The target was a bacterial gamma-glutamylcyclotransferase: MAAHLFVYGSLRDPAVQRGLFGRAVEGTPDALPGYRLGEVTITDAAAIAASGTAGHRILRRSDEPQARVEGLVLHLTDAELATADDYEVDDYARIAVTLESGNEAFVYAAAGETH

The starting binder was an antibody Fv: VH: QVQLQESGPGLVKPSETLSLTCTVSGGSISDGKYSWGWIRQPPGKGLEWIGSIFHKGTTHYNPSLKSRVTISVDTSKNQFSLKMNSMTAADTAVYYCARNDNSLRLGDYGLPSYQFDYWGQGTLVTVSS VL: QSALTQPPSVSGAPGQRVAISCTGSSAIIGILGAVHWYQQLPRTAPKLLIYGNNNRPSGVPDRFSGSQSGTSASLVITGLQPEDEADYFCQSLIIDLFAVVFGTGTKVTVL

The predicted pose of the binder on its target:
Amino acid sequence: MAAHLFVYGSLRDPAVQRGLFGRAVEGTPDALPGYRLGEVTITDAAAIAASGTAGHRILRRSDEPQARVEGLVLHLTDAELATADDYEVDDYARIAVTLESGNEAFVYAAAGETH
Amino acid sequence: QVQLQESGPGLVKPSETLSLTCTVSGGSISDGKYSWGWIRQPPGKGLEWIGSIFHKGTTHYNPSLKSRVTISVDTSKNQFSLKMNSMTAADTAVYYCARNDNSLRLGDYGLPSYQFDYWGQGTLVTVSS
Amino acid sequence: QSALTQPPSVSGAPGQRVAISCTGSSAIIGILGAVHWYQQLPRTAPKLLIYGNNNRPSGVPDRFSGSQSGTSASLVITGLQPEDEADYFCQSLIIDLFAVVFGTGTKVTVL
Repeated sequence: MAAHLFVYGSLRDPAVQRGLFGRAVEGTPDALPGYRLGEVTITDAAAIAASGTAGHRILRRSDEPQARVEGLVLHLTDAELATADDYEVDDYARIAVTLESGNEAFVYAAAGETH
Repeated sequence: QVQLQESGPGLVKPSETLSLTCTVSGGSISDGKYSWGWIRQPPGKGLEWIGSIFHKGTTHYNPSLKSRVTISVDTSKNQFSLKMNSMTAADTAVYYCARNDNSLRLGDYGLPSYQFDYWGQGTLVTVSS
Repeated sequence: QSALTQPPSVSGAPGQRVAISCTGSSAIIGILGAVHWYQQLPRTAPKLLIYGNNNRPSGVPDRFSGSQSGTSASLVITGLQPEDEADYFCQSLIIDLFAVVFGTGTKVTVL
């Protein structure tokens, strides 16, 4: 069973795909309306103290009329999608969305960004 | 404070299978921010990554060792384990378990970093007749 | 053969500056992740010293610093102290193999 995953971060990189999936995945350009890229705030004080750095970009809802995020749609097997879930951390949730093209896909967004 | 402790036999005969266990305390092995790795160091030599396991069970192995290595997790005991088949004298080393904070990503696109922030004290495994 | 090469040894007198290089082989140029550094004192486990090229964990003195340019990274120790005598390893990820790689190691000697 193939899954459609909209990716906007490191999963777009063919090298990351080869490392995780064993193959580069042909992606179809698309966009997600109603969202913007925001920073993830790491709330584990011990991890922040040990690492010294927090934050990277994550998908968040936006009320701005022209808000959209460009990315790629990857066509993954169920096993590859499970690997992607393990690659993403618990600060992200996989949700179902409708893309600008009208296609249905999954996307990783900030936990609590549900429809 | 998380702590990691290796346990297992210190002596293994050639061709036998090594089994080591890493016990995690002060934290949960099921925490989705972390992955867990095995690294070894032959006496007087450098560090070699063996493999890692992620919180939902995905494993990644050093390509040179992949054919004879299995890493697994036991969430009920808060442990992860290394099994290495067909041991030889070249496998004599100190074996470390270590934690990676997989939530720490770099650059605008969140590239993986895979640093090991906490290590066990290591256990010497000797392969000898 | 490790994909990350370091000089076998470097030395300096107390108070001096030493630098340790970590260079990727041509086979992995352009697919290497961020570089991390570990200090290994005699008969101890490695300790994370620098991560993500240039970040110091809490408790690491500011005389330790790191940088990366292309397929090469550097660890710099200023104001060298006797307790800095140790082995130092760089480490990165070969992204398209999802394979962690450690450098060959450098022994720092304080004269």

Binder residues carry H: (heavy) or L: (light), and target residues have no prefix. Numbering is sequential along each chain rather than by an antibody scheme. All structures and binding outcomes were computed in silico, not measured.

At the start, CDR-H2 gathered around the helical residue D86. CDR-H3 reached from Y87 and V89 to H56 and the G9–S10 loop, while CDR-L3 lay against the helix spanning A15 to L20. Each round modified the current lead, and its substitutions were kept only if the variant ranked higher.

## Round 1

In H:K33R/H:G57E/H:Y109K, the original lysine grazed V89, the glycine backbone hydrogen-bonded to D86, and the tyrosine lay against G9, S10 and R12. The variant ranked level with the start. H:E57 and H:K109 made only faint contacts, suggesting that the lost backbone bonds to D86 and S10 were dispensable in this pose.

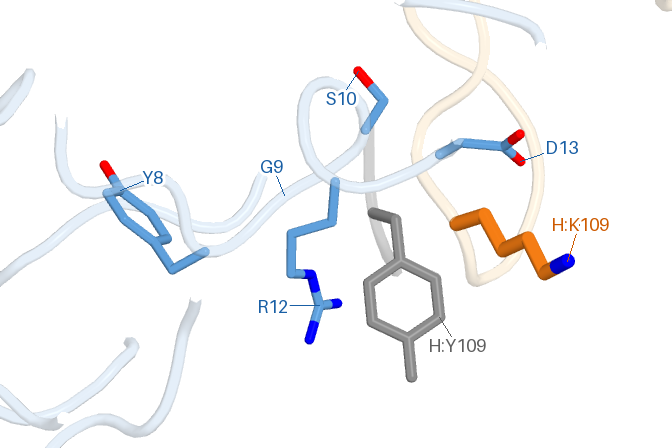
H:Y109K near G9, S10 and R12, with the old side chain gray, the new one orange and target residues blue. Here and below, any dashes link polar atoms that lie close in one sampled model; a bond that most other predictions lack is treated as absent in the text.

## Round 2

H:G32S/H:D108E/L:I31R replaced a glycine skimming V89 and D90, an aspartate skimming R57, and an isoleucine without steady contact. This design outperformed the start in silico and became the current lead. H:S32 packed against V89 and D90 and hydrogen-bonded to the D90 backbone. That small polar addition may have outweighed a lost salt bridge between L:D96 and R18, although the pose shifted and no substitution was tested alone.

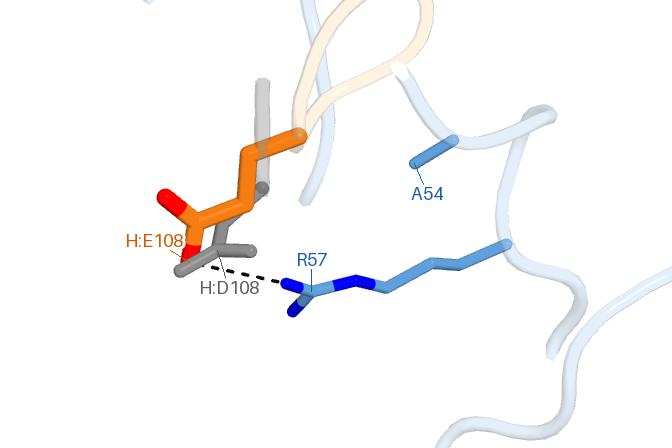
H:D108E beside A54 and R57.

## Round 3

Before H:H55Y/H:N102W/H:G110Y, the histidine hydrogen-bonded to D86, the asparagine had no stable partner, and the glycine backbone bonded to S10. The variant ranked lower. H:W102 found Y87 and H:Y110 found I42, A47 and H56, but the binder moved, losing bonds to D86 and the H:S32 packing. The added bulk probably displaced more useful contacts.

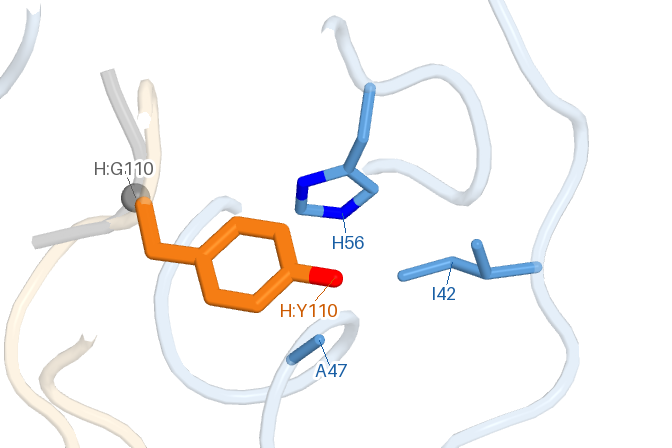
H:G110Y with I42, A47 and H56.

## Round 4

H:T58P/H:E108D/L:D96H altered a threonine bonded to D86 through backbone and side chain, a glutamate brushing R57, and an aspartate contacting A15 and G19. It underperformed severely in silico, and no reliable complex emerged. Proline lacks both threonine's hydroxyl and its backbone NH, making H:T58P a plausible cause.

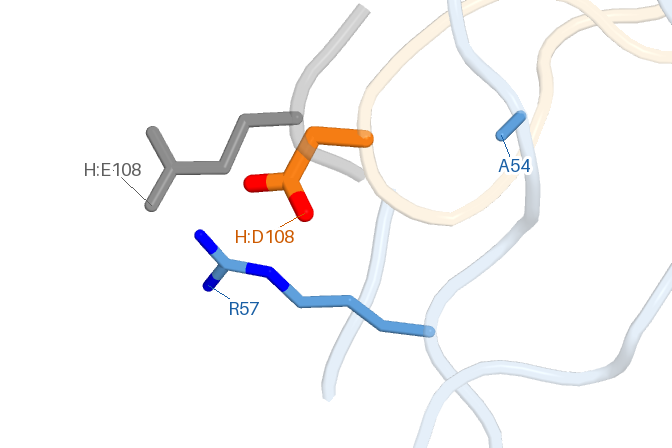
H:E108D near A54 and R57.

## Round 5

Next came H:L104V/L:N55T/L:L97M. H:L104 had rested on I42, L:N55 had no steady contact, and L:L97 had grazed G19. The ranking hardly moved. In a shifted pose, H:V104 left I42 and H:G57 lost its D86 bond, while H:S32 gained a bond to D90, perhaps in compensation.

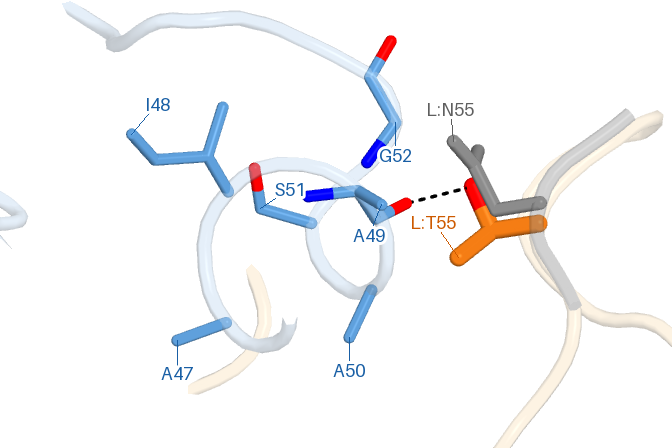
L:N55T beside target residues A47 to G52.

## Round 6

H:E108K/L:I95M/L:L97N changed light contacts with R57 (H:E108) and G19 (L:L97), along with the isoleucine packed against A15 and V16. The design ranked far lower and could not be placed with confidence. A positive charge near R57 or a poorer fit against the helix could have been responsible.

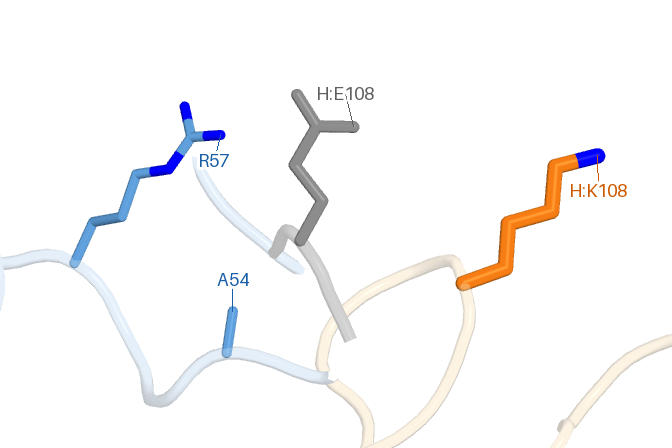
H:E108K near A54 and R57, overlaid on the earlier pose.

## Round 7

In H:F54L/H:Y109L/L:D96P, the outgoing phenylalanine touched D86 and Y87, the tyrosine G9 and R57, and the aspartate A15 and G19. The result was comparable to the current lead. H:L54 still met D86, and H:L109 settled against Y8, R57 and I58. L:P96 kept the A15 contact and backbone bond to G19, which suggests that neither needed a carboxylate.

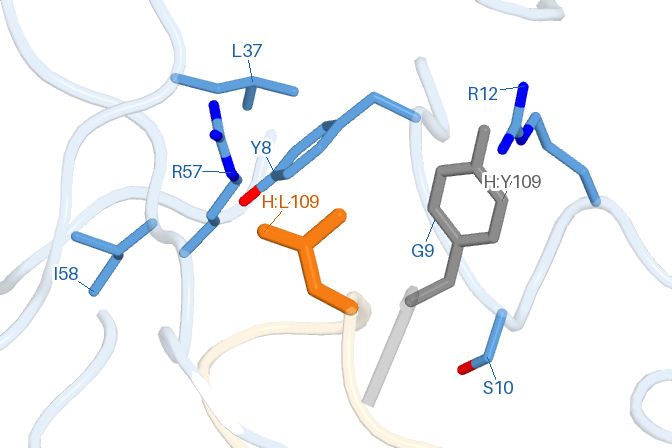
H:Y109L among Y8, G9, R57 and I58.

## Round 8

H:G57I/H:R105I/H:L111T replaced the glycine bonded to D86, an arginine engaging H56 and Y87, and a leucine brushing S10 and V16. It underperformed by a wide margin in silico, with no dependable pose. A branched residue may have strained the CDR-H2 turn, or isoleucine may have failed to reach Y87.

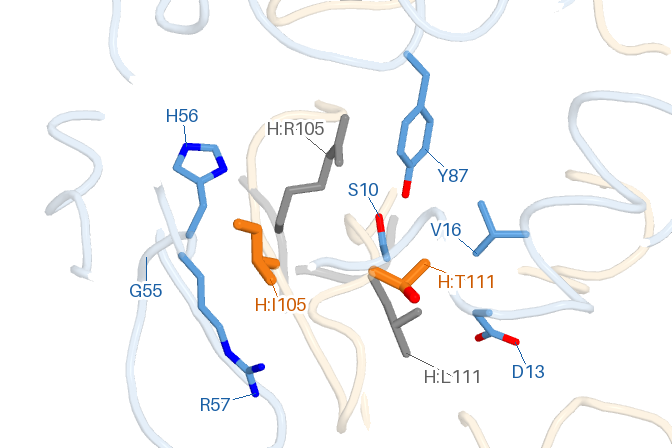
H:R105I/H:L111T with S10, V16, H56 and Y87.

## Round 9

Ahead of H:H55R/H:R105F/H:L106T, the histidine bonded to D86, the arginine contacted H56 and Y87, and the leucine lacked a lasting contact. The variant ranked higher, and all three substitutions entered the current lead. H:R55 formed a salt bridge with D90 while its backbone bonded to D86. H:F105 packed against Y87, and H:T106 lightly met H56, E88 and Y92. Charge pairing and aromatic packing both plausibly helped, but their shares could not be separated.

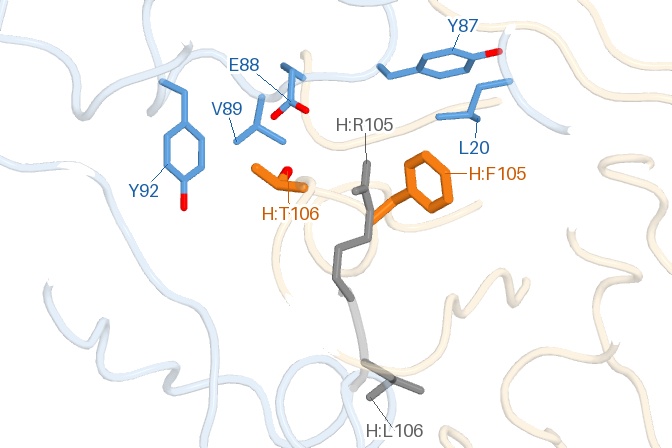
H:R105F/H:L106T near Y87, E88 and Y92, with the old binder overlaid on the new pose.

## Round 10

H:R55H/H:K56N/H:T58R changed three residues whose backbones bonded to D86, including the partner of D90. The ranking fell far lower, and the pose became uncertain. Histidine had been tolerated at H:55 earlier, so suspicion fell on the other two, especially the long arginine replacing a hydroxyl that had bonded to D86.

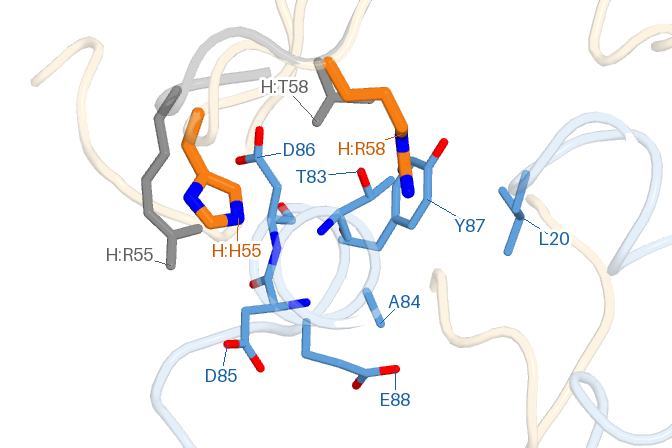
H:R55H/H:T58R around D86 and Y87, overlaid on the earlier pose.

## Round 11

H:S32F/H:G57A/L:D96E involved the serine on V89 and D90, the glycine at D86, and the aspartate on A15 and G19. This combination underperformed heavily in silico, yielding no trustworthy placement. Since H:57 had accepted glutamate in round 1, crowding by H:F32 was a reasonable, unproven explanation.

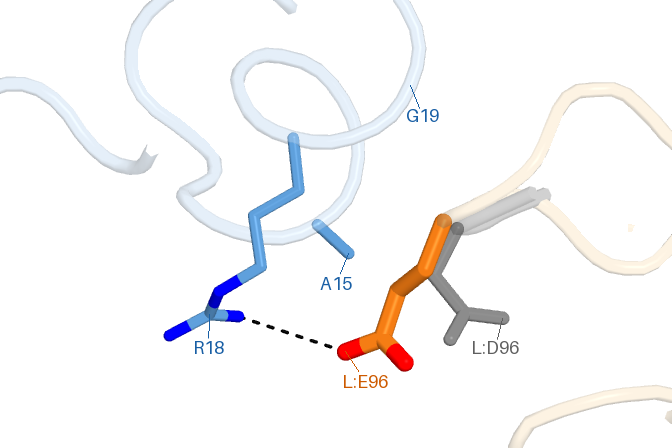
L:D96E beside A15, R18 and G19.

## Round 12

In H:H60F/H:E108D/L:P57A, the histidine had contacted L20 and Y87, the glutamate S10, H56 and R57, and the proline nothing consistently. The variant roughly matched the current lead. H:D108 hydrogen-bonded to the backbone from Y8 to L11, while H:F60 kept L20 but lost the bond to Y87. Gain and loss may have cancelled.

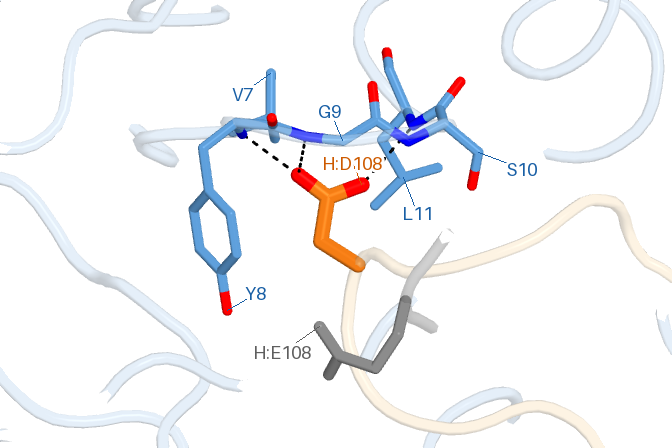
H:E108D at V7 to L11, with the old binder overlaid on the new pose.

## Round 13

H:G107F/H:G110R/L:Y51K replaced residues with only glancing contacts, respectively to G9 and S10, to T53, and to A49. The rank was essentially unchanged. H:F107 nestled against L11, V16 and Y87, and H:R110 bonded to the Y87 backbone, while H:R55 lost its D86 bond. The contacts did not clearly explain why these additions brought no advantage.

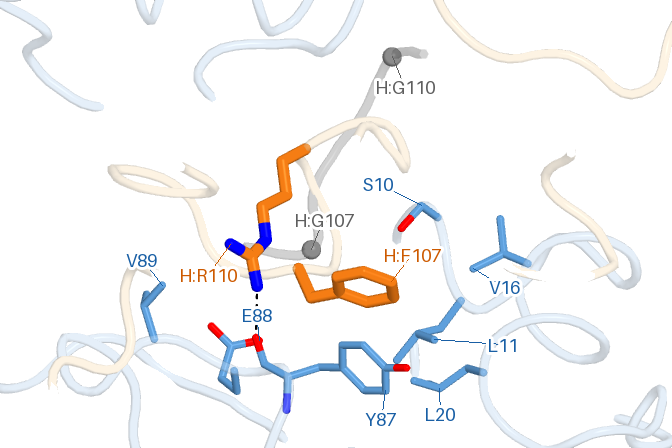
H:G107F/H:G110R among L11, V16, Y87 and E88.

## Round 14

Before H:L104P/H:Y109I/L:D96K, the leucine grazed H56, the tyrosine bonded to the Y8 backbone and lay against G9 and R57, and the aspartate met A15 and G19. The design ranked much lower. L:K96 preserved its contacts, but H:I109 scarcely reached the target, the pose moved, and H:R55 lost its D86 bond. Proline or the branched isoleucine may have reshaped CDR-H3.

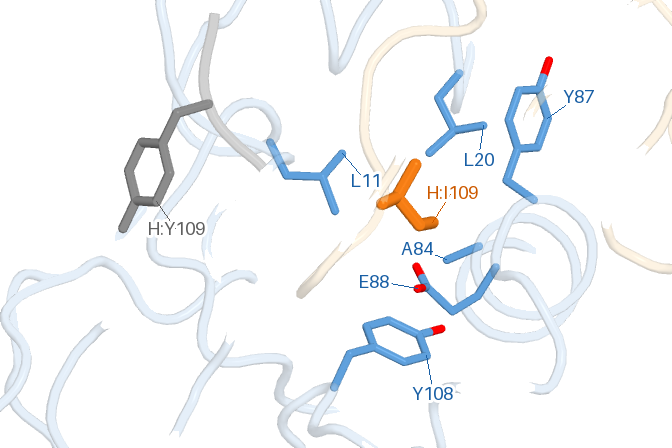
H:Y109I with L11, L20, Y87 and E88, the old binder overlaid on the new pose.

## Round 15

H:K56S/H:E108L/H:Y109F exchanged the lysine on D86, the glutamate on S10, H56 and R57, and the tyrosine bonded to Y8. It strongly underperformed the current lead in silico. H:L108 and H:F109 found new packing, but the bonds to S10 and Y8 vanished. The shifted binder also pulled H:S32 off V89 and D90 and brought H:D31 near D90, so lost polar contacts and repulsion probably both contributed.

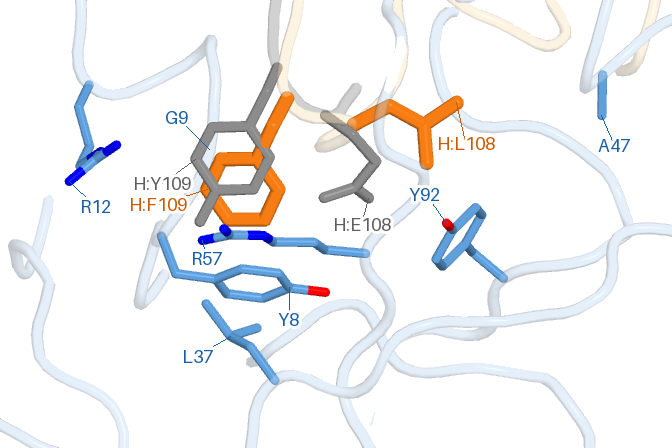
H:E108L/H:Y109F near Y8, L37, R57 and Y92.

## Round 16

In H:T106V/L:D96N/L:F98W, the threonine had brushed H56, E88 and Y92, the aspartate had met A15 and G19, and the phenylalanine had covered G19 and L20. The variant ranked lower. The light-chain contacts persisted and L:W98 also reached Y87, but H:R55 lost its backbone bond to D86. That bond had also gone in rounds 12 and 13 without penalty, leaving the cause unclear.

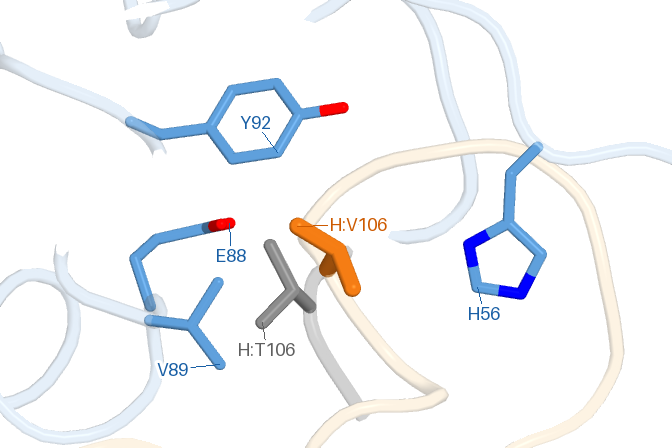
H:T106V beside H56, E88 and Y92.

## The resulting design

The best design came from round 9 and carried H:G32S/H:H55R/H:R105F/H:L106T/H:D108E/L:I31R. It ranked far higher than the start, with a moderately confident predicted interface.

Its sequence was: VH: QVQLQESGPGLVKPSETLSLTCTVSGGSISDSKYSWGWIRQPPGKGLEWIGSIFRKGTTHYNPSLKSRVTISVDTSKNQFSLKMNSMTAADTAVYYCARNDNSLFTGEYGLPSYQFDYWGQGTLVTVSS VL: QSALTQPPSVSGAPGQRVAISCTGSSAIIGRLGAVHWYQQLPRTAPKLLIYGNNNRPSGVPDRFSGSQSGTSASLVITGLQPEDEADYFCQSLIIDLFAVVFGTGTKVTVL

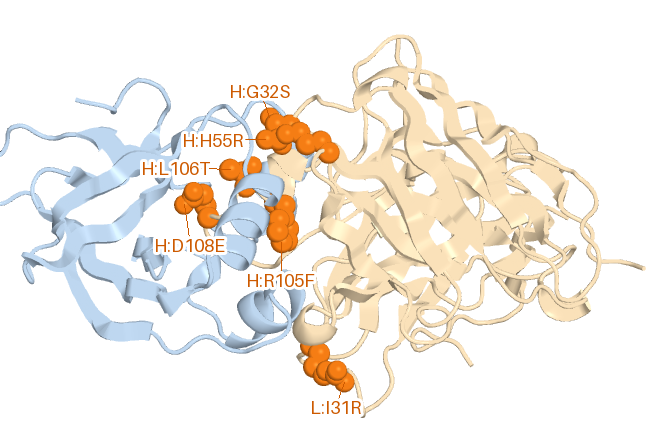
The final complex, with the target pale blue, the binder pale orange and side chains differing from the start as orange spheres.

The predictions favored a CDR-H2 that surrounded D86 with backbone bonds from H:55 to H:58 and a threonine hydroxyl at H:58. Nearby, they favored a small polar residue at H:32 against V89 and D90, arginine at H:55 opposite D90, and aromatic packing on Y87 from H:105. An acidic H:108 and tyrosine at H:109 suited the Y8–S10 loop, although leucine and lysine were tolerated at H:109 in earlier leads. Hydrophobic L:95 and L:98 covered the A15–L20 helix, with L:96 supplying a backbone bond.

Because substitutions always came in groups, the cautions are tentative. The predictions disfavored designs with proline or arginine at H:58, bulk at H:32, or lysine or leucine at H:108, and they did not reward extra packing that cost the contacts around D86 and D90.